# A minibinder against coatomer subunit epsilon

The surface covered by the binder was a broad, mostly helical face of coatomer subunit epsilon from Pyraloidea moths, possibly a single domain of that protein. None of the designs was made or assayed, so all structures and binding effects are predictions.

Target sequence: MARQQQDVDELFDVKNSFYVGNYQQAINEALSINPSTPLITLERDAYLFRSYIAQGNHRMVLQELKTADPMLQPLKSLVEYLAPDANRPAIVADIDARVAKGTELTNEIFLLVAATIYYHEDNYEAALKILHGTESLELRAFTLQCLLAMNRPDLARKQLKLLQAIEDDGTLTQLAQAWLNLSQVLLTSC

Starting binder, 64 residues: MLLFLSKKVLKAVANELKQILEKVLEPVKENGNMTKEEIREELRKEFRKSPFGRAFFGVSPDEN

Co-folded model of the target and the binder:
């Protein structure tokens, strides 16, 4: 088997479309690629499902999750939380129990879902606790948002430096910088 | 390549920031007395609704 010498992320276009909110484009790009490994396939499917969720296509996501990889199943909790008739206290209690059990804390999709629900609940400390020590660029960018929500721009700047050290001109780094700058400008001009 | 995509990302970030800034500052200009915590809460709301924030949250239950 020939080894390819590539520095190219197979999901680069999918990720960029996703993070700037071009969800239909992210879906189209995700479906058009042939991922080279099962791990990249799992990551592609995560962006695909999250794009459907962002479009409000919740029923399709619940249907497709029935046969999806076990690591994607936390997305069900997010979809159920977002539903208009959700029993949100029961869903939060379930997330709390799963965090306390600790068996899913290596699953970045679970961490994303749990932190997102905690952010919706204005429980930024719980979100930061489960995100502590994560290395993912995406979870670091979300950590930065939690820190801004808690009026800790000093710590948010430290997260930004970590993002810059990894991907200085990447989409997540630029968005994180933009949110930090916006927050500081508005709070200092008032 | 990375250069071209970075330019596209910068345009998207600039547009997002412009929209958020206009939405958050409009109540401040009209009321003139928003506290820092009130501004911070408006920023949290706008993050949840922004294209970048929707990448994390999906369709927010508070959009209705």
């Amino acid at each position: 088997m020939a080894r390819q010498q590539q520095d190219v992320d197979e999901l680069f276009d999918v990720k960029n479309s996703f993070y700037v909110g071009n969800y239909q484009q992210a879906i189209n790009e995700a479906l058009s690629i042939n991922p080279s490994t099962p791990l990249i396939t799992l990551e592609r499917d995560a962006y695909l499902f999250r794009s459907y969720i962002a479009q409000g296509n919740h029923r399709m996501v619940l249907q497709e999750l029935k046969t999806a990889d076990p690591m994607l199943q936390p997305l069900k909790s997010l979809v159920e939380y977002l539903a208009p008739d959700a029993n949100r206290p029961a869903i939060v209690a379930d997330i709390d129990a799963r965090v306390a059990k600790g068996t899913e804390l290596t699953n970045e999709i679970f961490l994303l879902v749990a932190a997102t629900i905690y952010y919706h609940e204005d429980n930024y400390e719980a979100a930061l606790k489960i995100l502590h020590g994560t290395e993912s660029l995406e979870l670091r960018a979300f950590t930065l948002q939690c820190l801004l929500a808690m009026n800790r721009p000093d710590l948010a700047r430290k997260q930004l430096k970590l993002l810059q050290a990894i991907e200085d001109d990447g989409t997540l780094t630029q968005l994180a910088q933009a949110w930090l700058n916006l927050s500081q400008v508005l709070l200092t001009s008032c | 390549m990375l250069l071209f995509l970075s330019k596209k990302v910068l345009k998207a970030v600039a547009n997002e920031l412009k929209q958020i800034l206009e939405k958050v500052l409009e109540p401040v200009k009209e009321n003139g007395n928003m506290t820092k915590e009130e501004i911070r809460e408006e920023l949290r709301k706008e993050f949840r609704k922004s294209p970048f924030g929707r990448a994390f949250f999906g369709v927010s239950p508070d959009e209705n």

Each trial made substitutions in the baseline, the best binder up to that point.

## Helix 1 and the distant end of the fold

Trial 1 introduced Val13Ile+Leu17Met+Leu21Gln into helix 1 of the starting binder, which had no reliable placement on the target. Predicted affinity was raised greatly, and the variant became the baseline. Ile13 met target Gln174 and Leu175, Met17 met target Ala178, Trp179 and Leu182, and Gln21 also reached Leu182. Together, the longer side chains probably fitted this largely nonpolar ridge better.

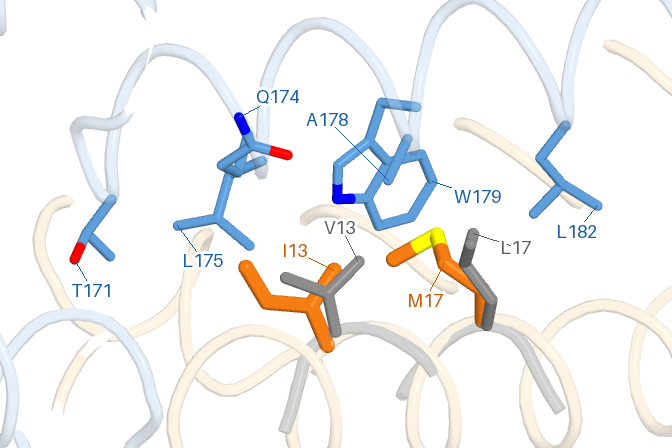
Val13Ile+Leu17Met near target Leu175, Trp179 and Leu182, with old side chains gray, new ones orange and target residues blue. Dashes in these pictures mark polar contacts in a single prediction; some don't hold up in repeat predictions, and the text doesn't count them.

Trial 2 made Leu25Gly+Phe56Lys+Asp62Glu. Leu25 had touched target Leu186, and Phe56, in helix 3, target Leu112, Glu138 and Phe142; Asp62 had no steady partner. The variant showed much weaker predicted binding. It could not be placed reliably, plausibly because nonpolar contacts gave way to a gap and a charge.

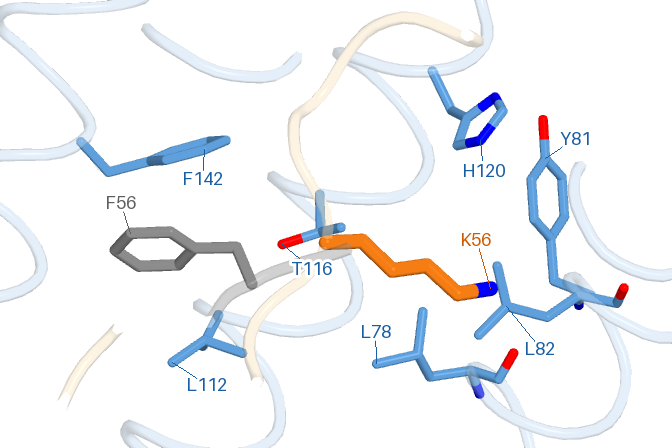
Phe56Lys, laid onto the earlier pose, near target Leu112 and Phe142.

## Helix 2 and its neighbors

Trial 3 made Leu25Phe+Arg40Gln+Phe47Tyr. Leu25 had touched target Leu186, Arg40 had hydrogen-bonded to target Asn151, and Phe47 had sat among target Tyr119, Phe142, Gln145 and Trp179. Predicted affinity went down sharply. Phe25 kept its partner and Gln40 bonded to the target's Leu148 backbone, but Tyr47 lost Phe142, suggesting that its hydroxyl fitted the aromatic pocket poorly.

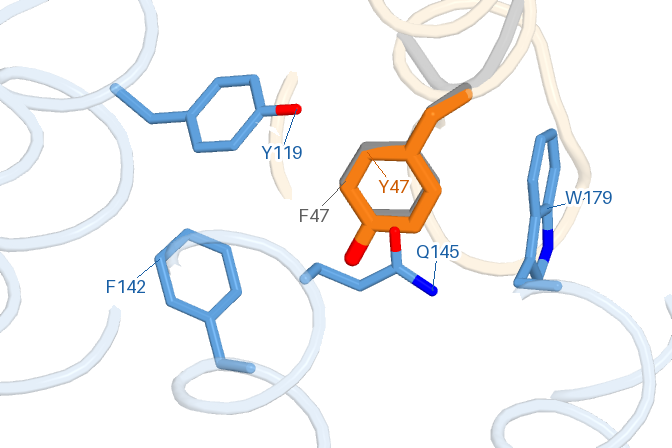
Phe47Tyr among target Tyr119, Phe142, Gln145 and Trp179.

Trial 4 made Arg40Ser+Leu43Phe+Glu46Arg. Besides Arg40's bond, this involved Leu43, against target Leu182, Ser183 and Leu186, and Glu46, which grazed target Trp179. The variant was predicted to associate far less readily than the baseline. No dependable arrangement emerged; a ring at position 43 may have been too bulky.

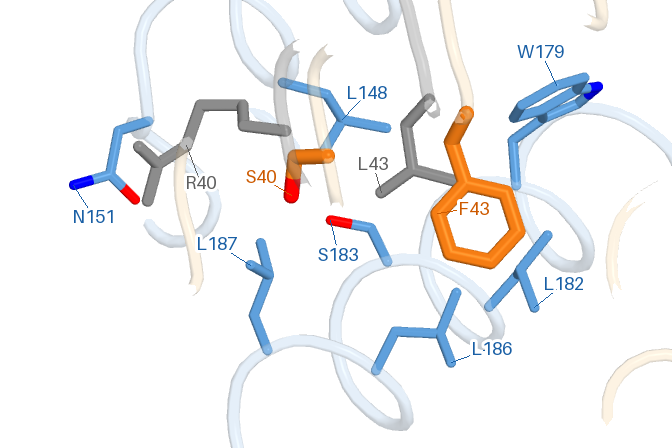
Leu43Phe+Arg40Ser, laid onto the earlier pose, near target Asn151, Leu182 and Leu186.

Trial 5 made Leu3Lys+Arg40Leu+Glu41Lys, of which only Arg40 had held a steady contact, with target Asn151. According to the prediction, the binder became better at holding the target, and it was the new baseline. Lys3 reached target Phe12, Leu40 lay against target Ala149 and Asn151, and Lys41 stayed free. Binder Ile39 and Leu43 gained target Leu186 and Leu187, respectively, so closer nonpolar packing may have outweighed the lost hydrogen bond.

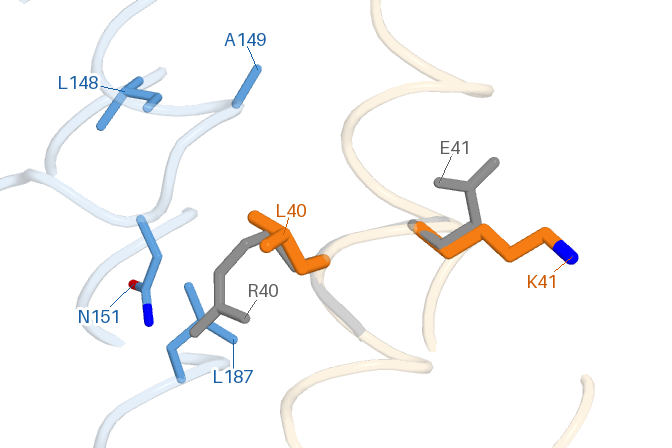
Arg40Leu+Glu41Lys near target Ala149 and Asn151.

Trial 6 made Ile20Met+Phe47Tyr+Arg48Gln. Ile20 had touched target Trp179 and Leu182, Phe47 its aromatic pocket, and Arg48 target Tyr119. Computed affinity was lower than the baseline's. Gln48 kept its partner, but Met20 lost Trp179 and Tyr47 lost Tyr119 and Phe142, which probably loosened the aromatic center of the interface.

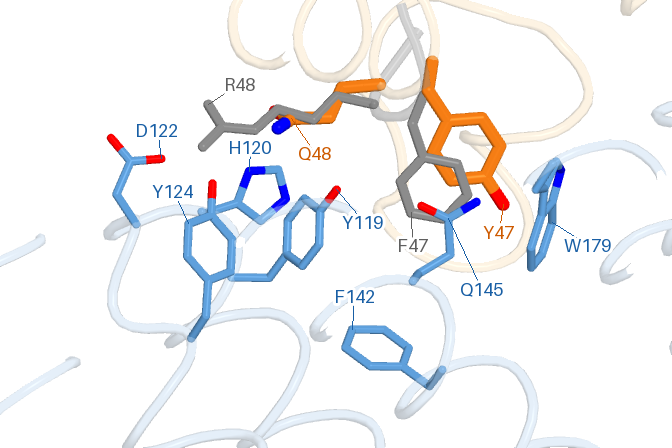
Phe47Tyr+Arg48Gln near target Tyr119, Phe142 and Trp179.

Trial 7 made Phe4Leu+Arg44Gln+Phe47Tyr. Phe4 had brushed target Phe12 and Asp169, Arg44 had touched target Tyr124 and hydrogen-bonded to the target's Ala149 backbone, and Phe47 had occupied its pocket. Predicted affinity was lowered. Leu4 had no steady partner, Tyr47 again lost Phe142, and Gln44, perhaps too short, only touched Ala149.

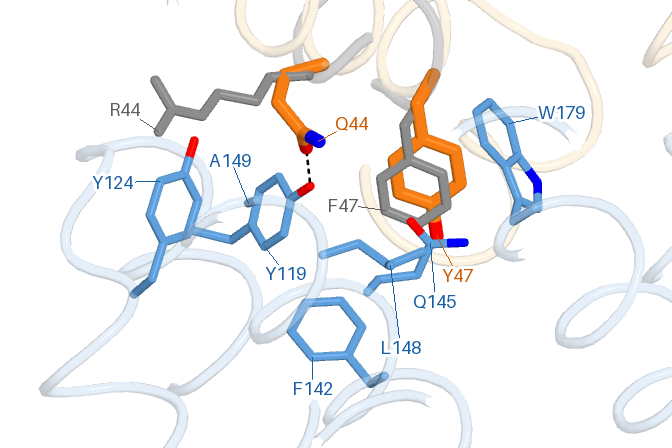
Phe47Tyr+Arg44Gln near target Tyr124, Phe142 and Ala149.

## The margin of helix 1

Trial 8 made Glu16Asp+Val28Ile. Glu16 had only skimmed target Leu175 and Trp179, and Val28 had no steady contact. The variant showed improved predicted binding and became the baseline. Asp16 grazed target Val20 and Ile28 stayed free, so their own contacts did not explain the gain. A small adjustment of the fold may have helped, since binder Ser50 now met target Trp179 and the backbone of binder Ala55 bonded to target Tyr23.

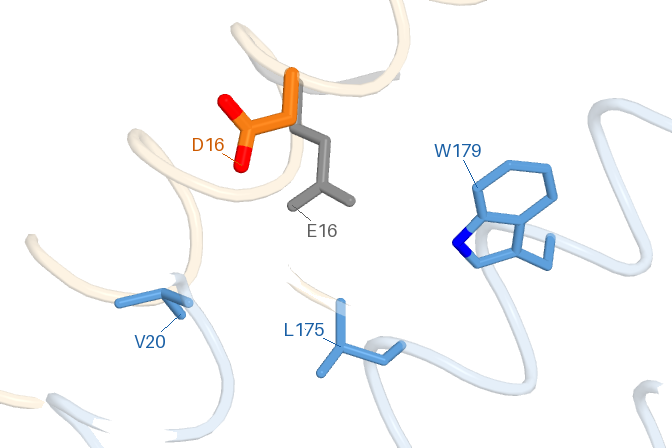
Glu16Asp near target Val20, Leu175 and Trp179.

## The leucine patch, the aromatic center and the tail

Trial 9 made Ile39Val+Leu43Ala+Ser60Leu. Ile39 had covered target Leu186 and Leu187, and Leu43 target Leu182, Ser183 and Leu187; Ser60 had bonded to the target's Leu82 backbone. Predicted affinity fell steeply. Val39 touched target Leu186 and Cys190, Ala43 hardly reached Leu186, and Leu60 traded the bond for contact with target His120. The smaller side chains probably left the leucine patch underfilled.

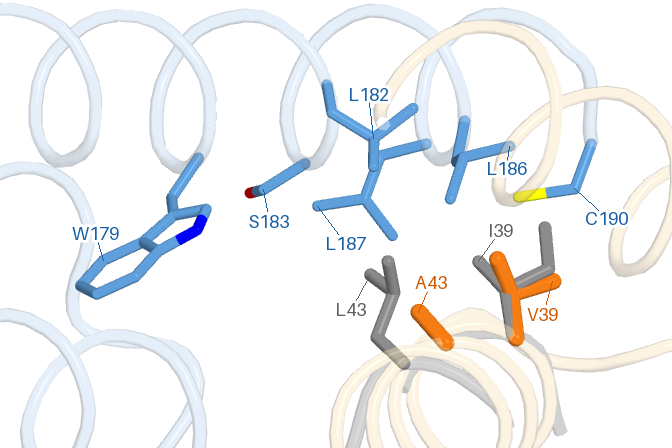
Leu43Ala+Ile39Val near target Leu182, Leu186 and Leu187.

Trial 10 made Phe52Arg+Asp62Glu. Phe52 had nestled among target Tyr19, Leu172, Leu175 and Trp179, and Asp62 against target Pro84. The modelled variant associated much less readily. Arg52 kept only Leu175 and bonded to the target's Val20 backbone, while Glu62 just brushed Pro84. A charge was probably ill suited to the hydrophobic site around position 52.

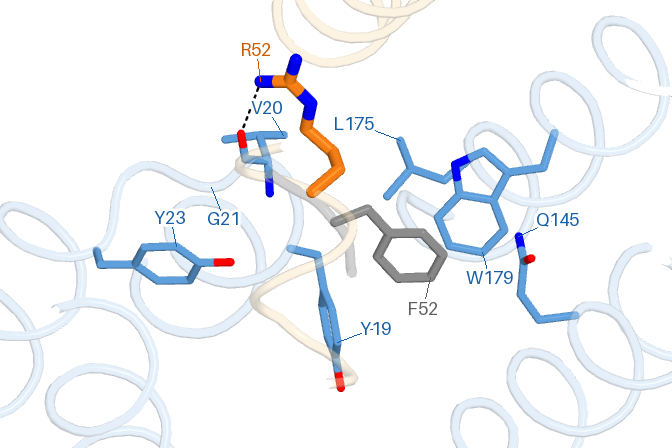
Phe52Arg near target Tyr19, Val20, Leu175 and Trp179.

Trial 11 made Ser50Thr+Val59Pro+Asn64Gln. Ser50 had touched target Trp179 and Asn64 had grazed target Gln55; Val59's backbone had hydrogen-bonded to target Ile53 and His58. The prediction made this binder far worse at holding the target. Thr50 and Gln64 had no steady partners. Pro59 touched target Ile53 and Ala54 without either bond, probably in part because proline lacks a backbone NH.

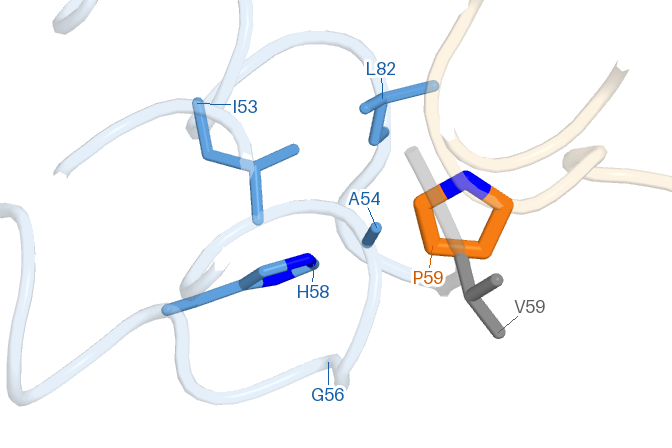
Val59Pro near target Ile53, Ala54 and His58.

Trial 12 made Lys18Glu+Phe47Leu+Asp62Glu. Lys18 had been free, Phe47 in its pocket and Asp62 against target Pro84. Computed affinity was much lower. Glu18 stayed free and Glu62 loosened. Leu47 lost target Phe142 and only skimmed the remaining pocket walls, suggesting that this site needed a ring's size and shape as well as hydrophobicity.

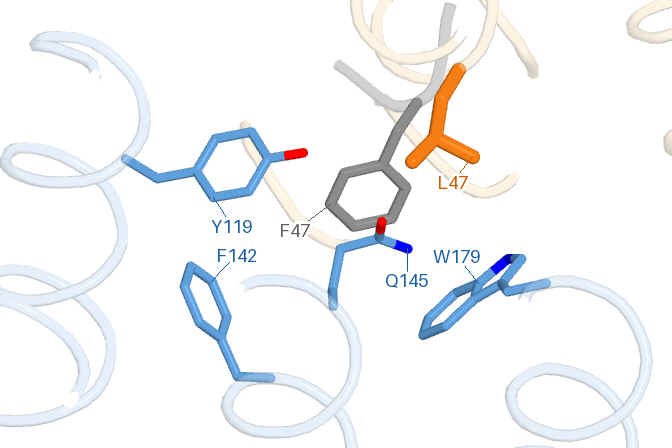
Phe47Leu among target Tyr119, Phe142, Gln145 and Trp179.

## Helices 2 and 3 and the amino-terminal contacts

Trial 13 made Leu2Tyr+Leu40Ile+Ser50Met. Leu2 had touched target Phe12, Leu40 target Ala149 and Asn151, and Ser50 target Trp179. Predicted affinity was lowered greatly. With no trustworthy placement, there were no contacts to reveal the cause.

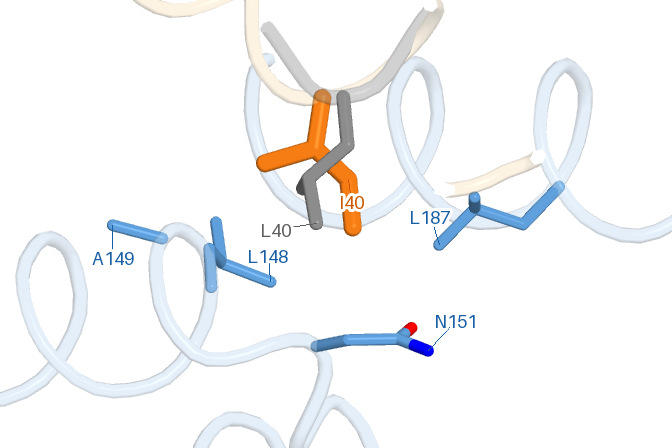
Leu40Ile near target Ala149 and Asn151.

Trial 14 made Lys36Val+Phe47Tyr+Arg54Lys. Phe47 had filled its pocket; Lys36 and Arg54 had bonded to the target backbone at Leu187 and Ala54, respectively. The variant showed reduced predicted binding. Val36 and Lys54 still touched those residues without the bonds, and Tyr47 once more lost target Phe142. These losses may have added up.

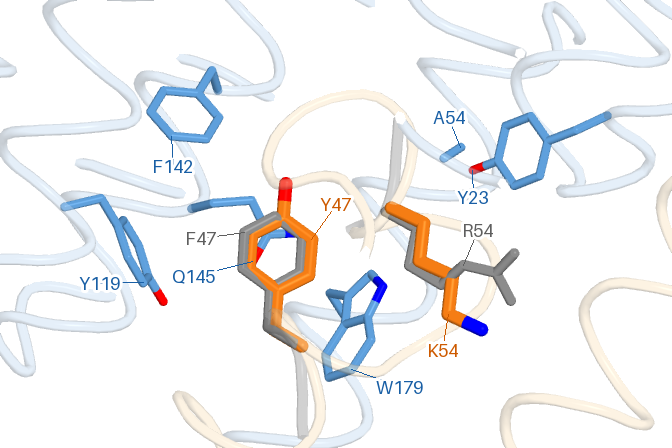
Phe47Tyr+Arg54Lys near target Tyr23, Ala54 and Phe142.

Trial 15 made Leu5Trp+Leu40Ile+Phe57Trp. Leu5 had touched target Phe12, Leu40 target Ala149 and Asn151, and Phe57 target Thr116, Tyr119 and Phe142. Predicted affinity went far down. Yet each new residue kept the old partners and reached further, to target Asn16, Leu187 and Leu78, respectively. These contacts did not explain the decline, though extra bulk or branching may have strained the fit.

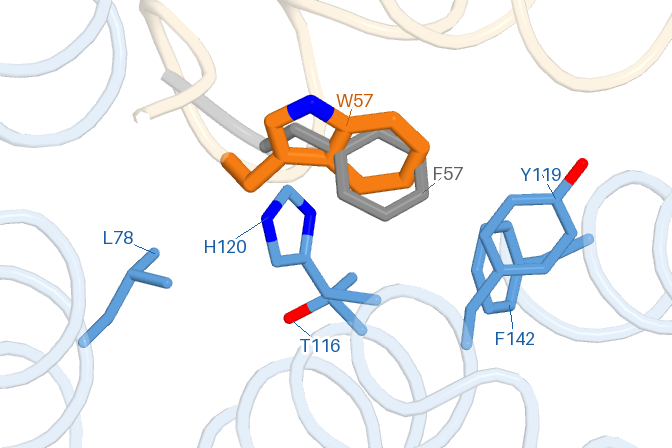
Phe57Trp near target Leu78, Thr116, Tyr119 and Phe142.

Trial 16 made Met17Arg+Phe52Leu+Arg54Lys. Met17 had covered target Ala178, Trp179 and Leu182, Phe52 had filled its hydrophobic site, and Arg54 had engaged target Tyr23 and Ala54. The variant was predicted to associate about as readily as the baseline, which was retained. Arg17 and Lys54 made only glancing contacts, while Leu52 kept target Tyr19 and Leu175. New helix 1 contacts with target Asn16, Val20 and Thr171 may have compensated.

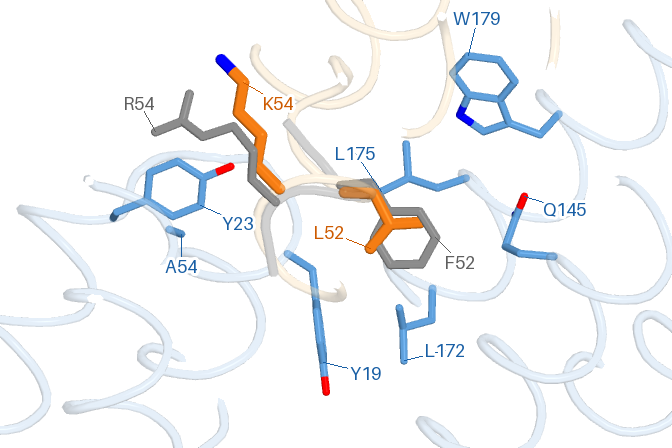
Phe52Leu+Arg54Lys near target Tyr19, Tyr23, Ala54 and Leu175.

Trial 17 made Arg44Asn+Glu46Tyr+Phe47Tyr. Arg44 had engaged target Tyr124 and Ala149, Glu46 had grazed target Trp179, and Phe47 had sat in its pocket. According to the prediction, the binder became much worse at holding the target. It had no reliable placement, perhaps because neighboring anchors on helix 2 were disturbed together.

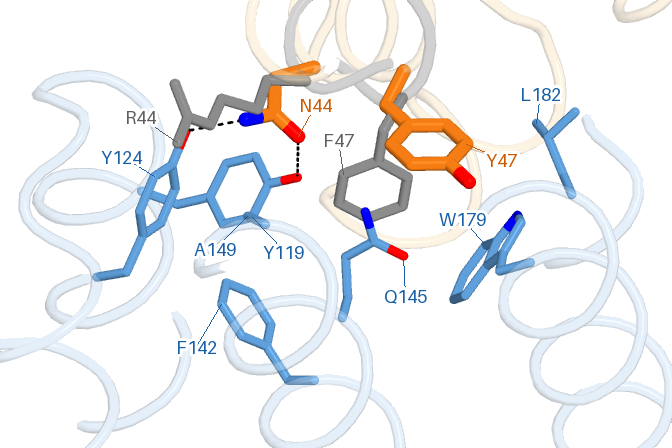
Phe47Tyr+Arg44Asn near target Tyr124, Phe142 and Ala149.

## What the target favored

The best design came from trial 8 and carried the substitutions of trials 1, 5 and 8. Its interface was modelled with confidence, and its predicted binding far exceeded that of the starting binder.

Final binder: MLKFLSKKVLKAIANDMKQIQEKVLEPIKENGNMTKEEILKELRKEFRKSPFGRAFFGVSPDEN

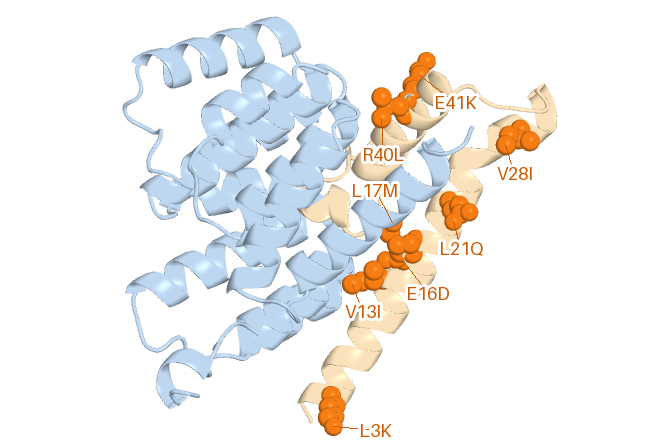
The final complex, with the target pale blue, the binder pale orange and side chains that differ from the start as orange spheres.

Because substitutions came in groups, preferences at single positions remained inferences. The predictions favored binder Phe47, Phe56 and Phe57 around target Phe142, and a hydrophobic residue at binder position 52, where leucine was tolerated. Along the target helix from Leu175 to Leu187, they favored aliphatic side chains at binder positions 13, 20, 25, 39 and 43, although Met17 appeared replaceable. At the edges, they favored binder Leu40, the long reach of Arg44 and a backbone able to hydrogen-bond at position 59.

The changes to avoid, by these predictions, were tyrosine or leucine at binder position 47, a positive charge at 52 or 56, a much smaller or larger residue at 43, and proline at 59. Binder Ile40 and Glu62 were also suspect, having appeared only in variants with much weaker predicted binding.